The target is the hydrogenase maturation protease from Akkermansia.

Target sequence: MESEEYTEELRGCPVKGNAYPVLVLGVGNPLMGDDGIGVELAHRLQERDYGPLVHVEEGGTLGMTLLPLLEDADTVILLDAVKTGAAPGSVVTRSRDELPRHFSHVISPHQIGMKEVLGAAQLCGTLPRAITLVGVEARHTDFCQPMSAEVRGAMPQVLELVETLISRAVAEQEARKDAHA

Starting minibinder sequence: MDRRERRREIRRYIRREIRRLEEQLEVTRKRKENYFAKNDDDDNEKVYKFFEDILKKLEEHLEKLEKLLE

All structures and binding outcomes here are computational predictions, and none has been measured.

The first mutant, R20N/K57R, edits both helices of the starting binder, whose placement on the target is too uncertain to assign contacts. Its predicted hold on the target is firmer. N20, on helix 1, hydrogen-bonds to the backbone of target T61 and rests against L62. R57, on helix 2, hydrogen-bonds to the backbone of target P109 and Q111, contacts I112 and forms a salt bridge with E116. These polar anchors probably fix the orientation, though their shares cannot be separated. The mutant becomes the baseline, the best design so far, on which further edits are made.

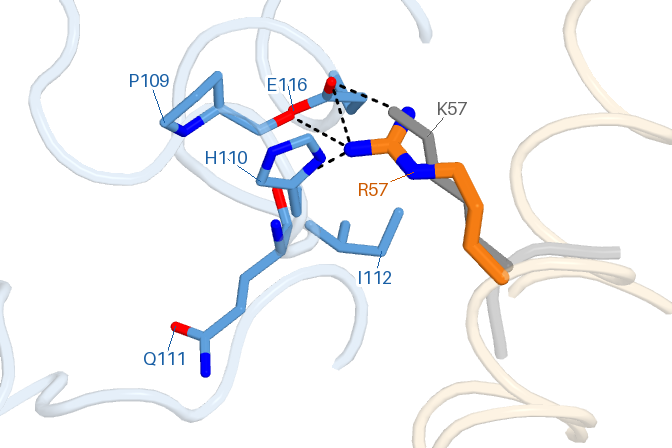
K57R is shown with the old side chain in gray, the new one in orange, and target P109, H110, Q111, I112 and E116 in blue. Each close-up shows one of several predicted models, with close polar atoms joined by dashes; the description keeps to bonds found in a majority of the models.

V27F enlarges a helix 1 residue that lies against target L67 and P68. The predicted effect on binding is favorable. F27 keeps both partners and reaches M64 and T65, suggesting that the ring covers this largely nonpolar helical patch more fully. Elsewhere, binder I10 gains contact with target F143 and binder Y13 a hydrogen bond to target N29, while a few other contacts lapse. V27F joins the baseline.

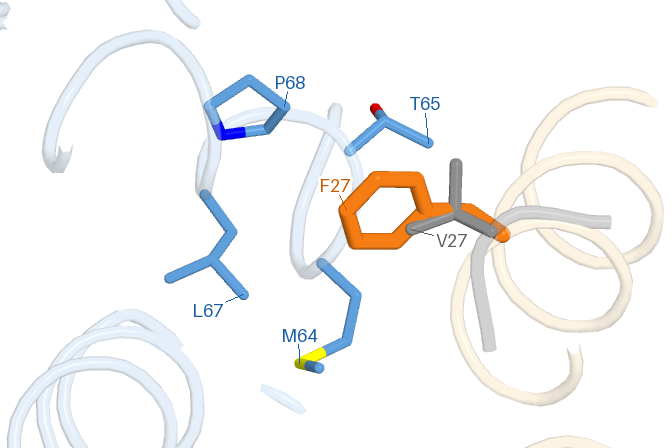
V27F is shown with target M64, T65, L67 and P68.

R57G removes the side chain that bonds to the backbone of target P109 and Q111, lies along H110 and I112, and pairs with E116. Its computed effect on binding, relative to the baseline, is a reduction. G57 only grazes H110. Loss of the polar network is the likely cause, and glycine may also loosen the helix. R57 stays.

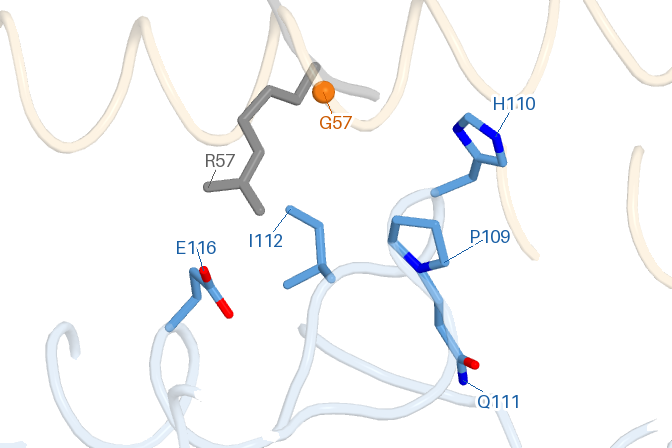
R57G is shown with target P109, H110, Q111, I112 and E116.

I54E puts a charge at a helix 2 position that nestles against target M64, I112 and E116. The mutant shows much poorer predicted binding, and it can no longer be placed reliably on the target. A carboxylate here would probably be stripped of water by M64 and I112 and repelled by E116. I54 is retained.

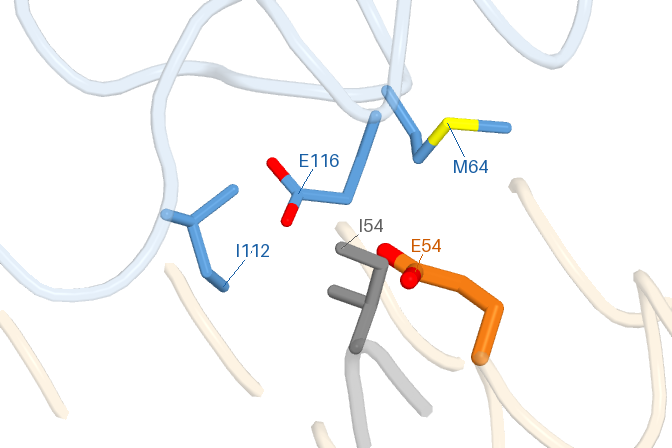
I54E is shown with target M64, I112 and E116.

K38H replaces a helix 1 lysine that has no consistent partner on the target. The computed verdict is improved binding. H38 settles against target R11 and G12, and binder R31 and Y35 gain contacts with target P14 and C13, respectively. On helix 2, V47 regains target L123, although a little packing is lost at positions 27 and 57. A compact, mostly neutral ring may sit beside the target's arginine more easily than a positive lysine does. K38H is carried forward.

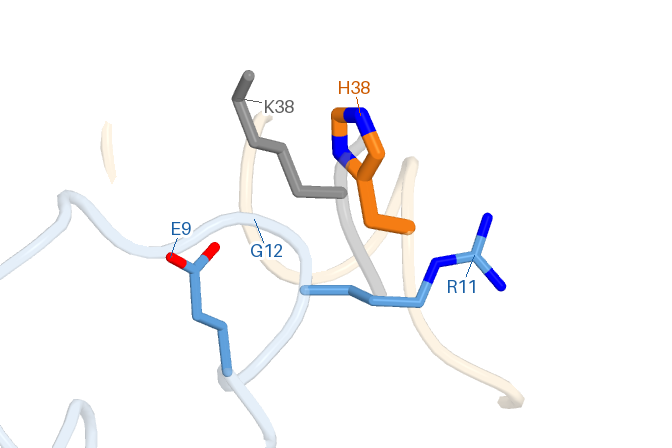
K38H is shown with target E9, R11 and G12.

F27R exchanges the ring that covers target M64, L67 and P68 for a charged chain. Against the baseline, the modelled hold is far looser. R27 contacts only T65, and binder R31, Y35 and H38 lose their contacts with target P14, C13 and R11. Together with the gain from valine to phenylalanine, this suggests that a broad nonpolar side chain here helps seat the adjoining stretch of helix 1. F27 stays.

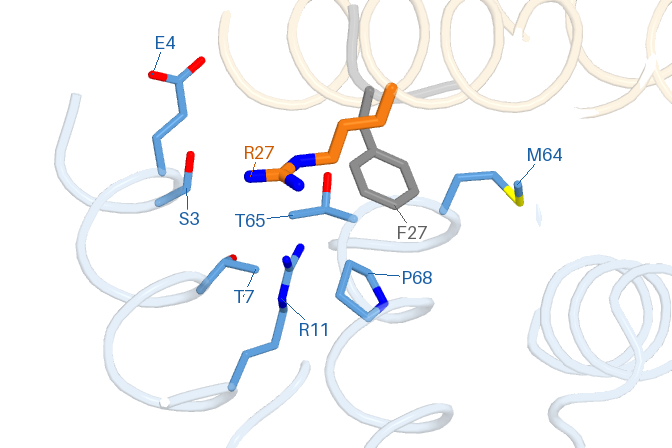
F27R is shown with target S3, E4, T7, R11, M64, T65 and P68.

F50L/R57L alters helix 2, where F50 lies over target G119 and A120, and R57 contacts target H110 and I112 while bonding to Q111 and E116. The computed call on binding is strongly unfavorable. L50 touches A120 and L123, and L57 keeps only I112. Leucine can supply neither the hydrogen bond nor the salt bridge, a plausible cost given R57G, but the loss of the ring at position 50 may also contribute. Neither edit is kept.

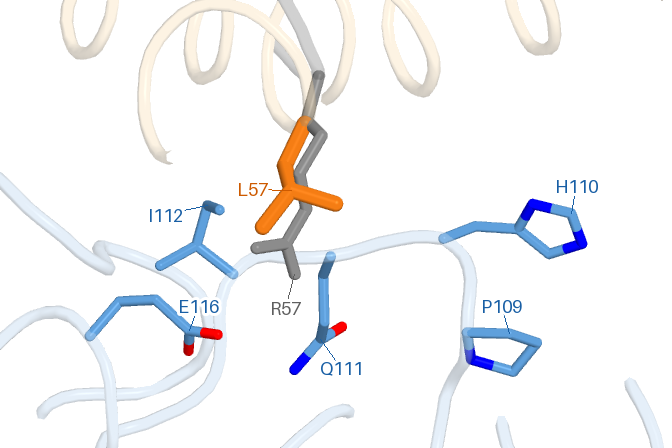
R57L is shown with target P109, H110, Q111, I112 and E116.

Y13R/I54Q edits both helices. Y13 hydrogen-bonds to target N29 and leans on L31, while I54 sits among target M64, I112 and E116. The predicted effect is a large reduction in binding, and no dependable bound arrangement emerges. As with I54E, a polar group at position 54 probably suits this site poorly, although losing the tyrosine could matter as much. The baseline stands.

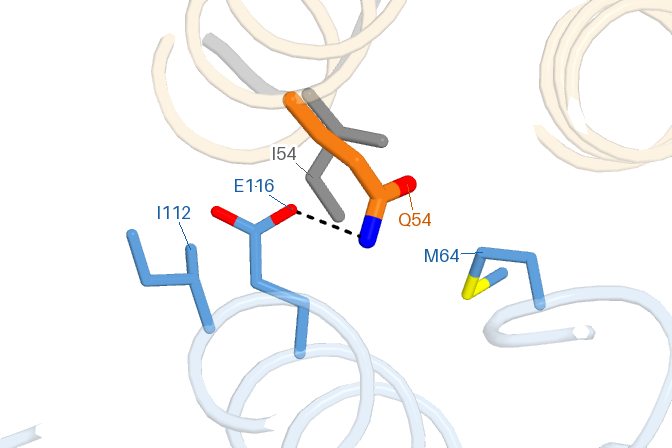
I54Q is shown with target M64, I112 and E116.

N20P replaces the asparagine that bonds to the backbone of target T61 and touches L62. This mutant shows far poorer binding in the prediction. P20 makes no lasting contact, and binder E17 and Q24 lose their hydrogen bonds to target T61 and L62, respectively. Proline cannot donate a hydrogen bond and tends to bend a helix, which may explain why its neighbors also let go. N20 is retained.

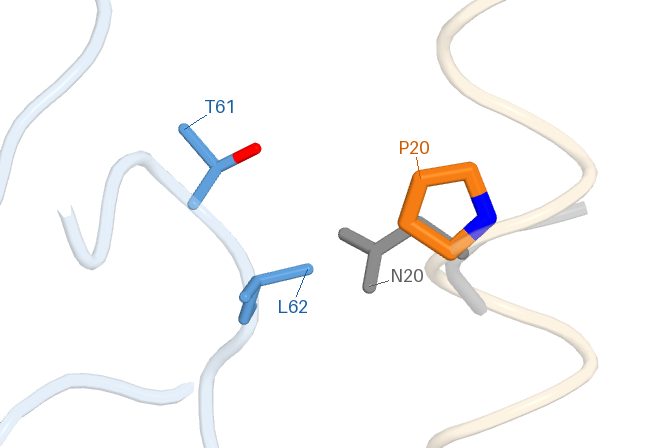
N20P is shown with target T61 and L62.

N20R/H38N restores the starting residue at position 20, next to target T61 and L62, and replaces the histidine lying against target R11 and G12. The predicted verdict is sharply reduced binding. R20 hydrogen-bonds to T61, but the asparagine's backbone bond and L62 contact are gone, and N38 has no regular partner. Binder Q24 loses its bond to target L62, and binder R31 and Y35 part from target P14 and C13. Helix 1 appears less well seated at both sites, so either edit could be responsible. Both are dropped.

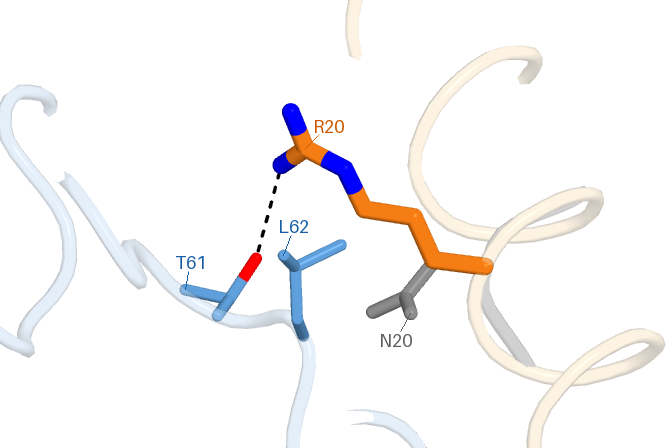
N20R is shown with target T61 and L62.

F50S/E60R changes the helix 2 residues that cover target G119 and A120 and hydrogen-bond to target H110, respectively. The mutant's expected hold is much looser than the baseline's, and its position on the target becomes uncertain. Glycine and alanine leave room on the target helix that a ring can fill and serine probably cannot. The charge reversal beside H110 may add to the loss. The baseline is unchanged.

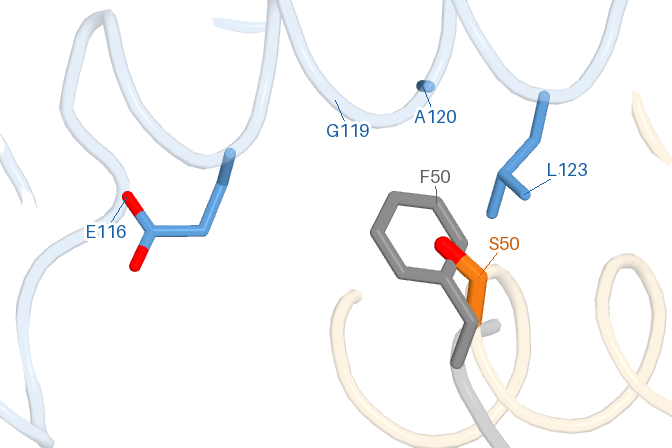
F50S is shown with target E116, G119, A120 and L123.

I14A/E23A trims helix 1 at I14, which has no stable target contact, and E23, which only brushes target T65. The call on predicted binding is favorable. A14 likewise stays clear and A23 still just brushes T65, but binder Y13 gains contact with target F143, and binder F27 regains T65. The edited residues' own contacts do not explain the gain. Alanine's preference for helices, or the removal of a charge near the interface, may help. Both edits enter the baseline.

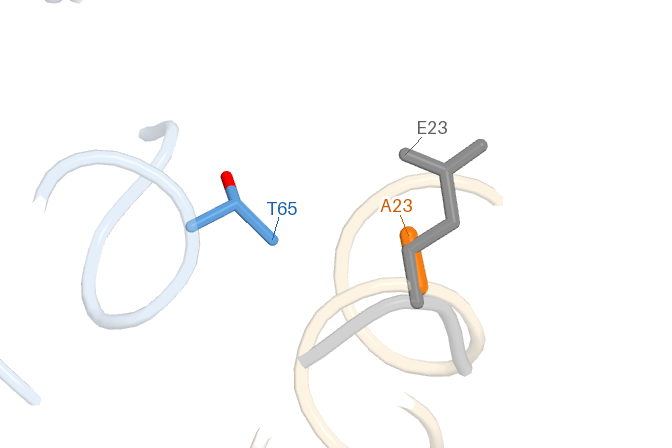
E23A is shown with target T65.

E9R/N20D alters charges on helix 1, where E9 lightly touches target F143 and C144, and N20 bonds to the backbone of target T61. The modelled effect on binding is a reduction. R9 only skims C144, and D20 hydrogen-bonds to T61 without retaining the backbone bond. Aspartate lacks the amide that can donate to a backbone carbonyl, a possible explanation, though E9R is not tested alone. Neither edit is adopted.

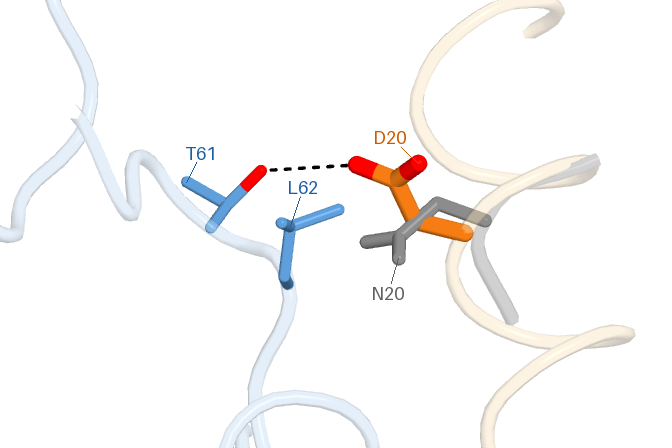
N20D is shown with target T61 and L62.

I54V shortens the side chain that meets target M64, I112 and E116. The mutant shows essentially unchanged predicted binding. V54 keeps the same partners, and binder F50 picks up target E116. In light of the glutamate and glutamine mutants, nonpolar character seems to matter more here than exact size. The baseline keeps I54.

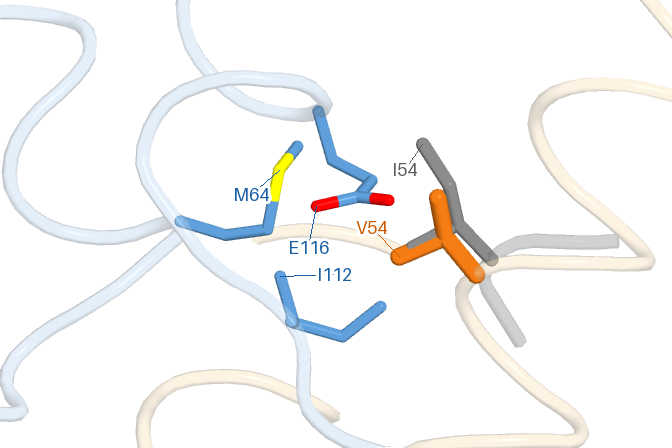
I54V is shown with target M64, I112 and E116.

R16E/N39Y changes a helix 1 residue that just reaches target L31 and a loop residue that lies against target R11 and hydrogen-bonds to its backbone. The computed verdict is about the same binding. E16 has no consistent contact, and Y39 keeps the packing against R11 without the bond. Both positions appear tolerant, although opposing effects could cancel. The edits are not carried forward.

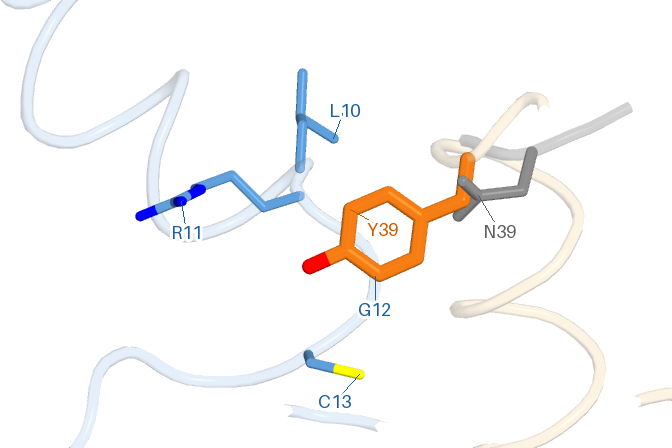
N39Y is shown with target L10, R11, G12 and C13.

N20E/Q24E turns neighboring helix 1 amides into acids. N20 bonds to the backbone of target T61, while Q24 lies along target L62, G63 and M64 and bonds to the backbone of L62 and M64. The predicted hold is far looser than the baseline's. E20 hydrogen-bonds to T61 but loses the backbone link, and E24 bonds to the backbone of G63 and M64 but loses L62. This stretch probably favors amides, which both donate and accept hydrogen bonds, over adjacent negative charges. The two edits' contributions are unresolved, and both are discarded.

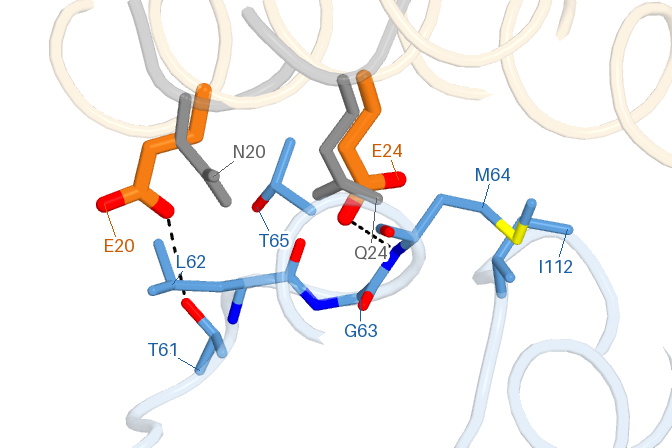
N20E and Q24E are shown with target T61, L62, G63, M64, T65 and I112.

H61Q edits a helix 2 residue in slight contact with target H110 and Q111. The computed call on binding is neutral. Q61 lies against both and adds a hydrogen bond to the backbone of H110. The added contacts bring no evident gain, perhaps because a bond at the exposed rim merely replaces one to water. H61 stays.

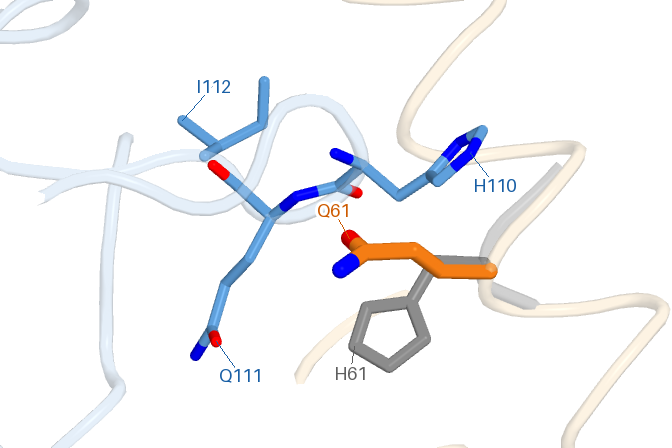
H61Q is shown with target H110, Q111 and I112.

T28W/N34D changes helix 1 residues that only graze target M64 and G12, respectively. The expected effect on binding is a large reduction, with no trustworthy placement on the target. The sparse original contacts do not explain this. Tryptophan may be too bulky beside M64, or the new charge may be unwelcome, and neither edit is isolated or kept.

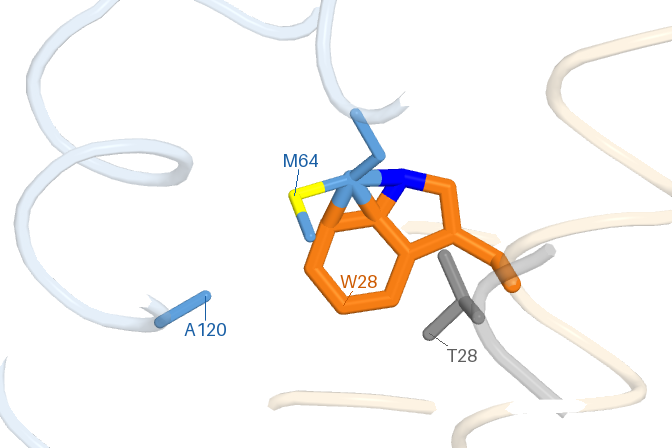
T28W is shown with target M64 and A120.

The best design overall carries I14A/R20N/E23A/V27F/K38H/K57R. Its predicted binding is far better than that of the starting design, and its interface is modelled with confidence.

Final sequence: MDRRERRREIRRYARREIRNLEAQLEFTRKRKENYFAHNDDDDNEKVYKFFEDILKRLEEHLEKLEKLLE

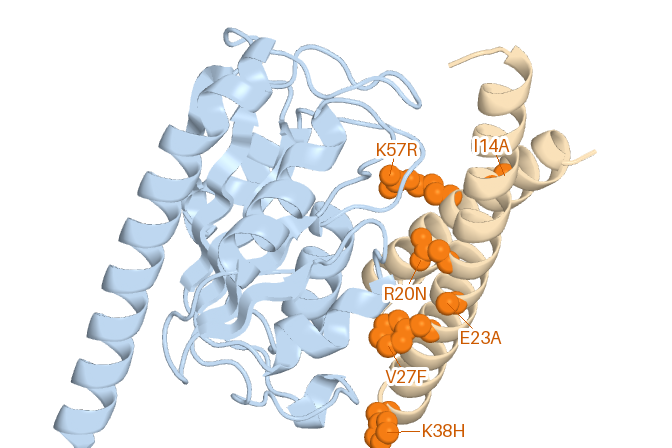
The final complex is shown with the target in pale blue, the binder in pale orange, and side chains that differ from the start as orange spheres.

The predictions favor a nonpolar center flanked by polar anchors. The center needs a broad hydrophobic ring at binder position 27, over target M64, T65, L67 and P68, and a branched nonpolar residue, isoleucine or valine, at 54, against target M64 and I112. Phenylalanine at 50 covers target G119, A120 and L123, though it is only changed alongside other edits. The favored anchors are arginine at 57, bonding to the backbone of target P109 and Q111 and pairing with E116, and neutral amides at 20 and 24, bonding to the backbone of target T61, L62 and M64. Histidine is preferred at 38, beside target G12. Binder I10 and Y13 extend the interface to target F143, and binder R31 pairs with target E71.

The models disfavor arginine at 27, glutamate at 54, proline at 20 and glycine at 57. On the weaker evidence of paired edits, they also argue against charges at 20 and 24, glutamine at 54, leucine at 57, smaller residues at 50 and tryptophan at 28. Positions 16, 39 and 61 appear to tolerate change, and alanines at 14 and 23 are favored together despite having almost no contact with the target.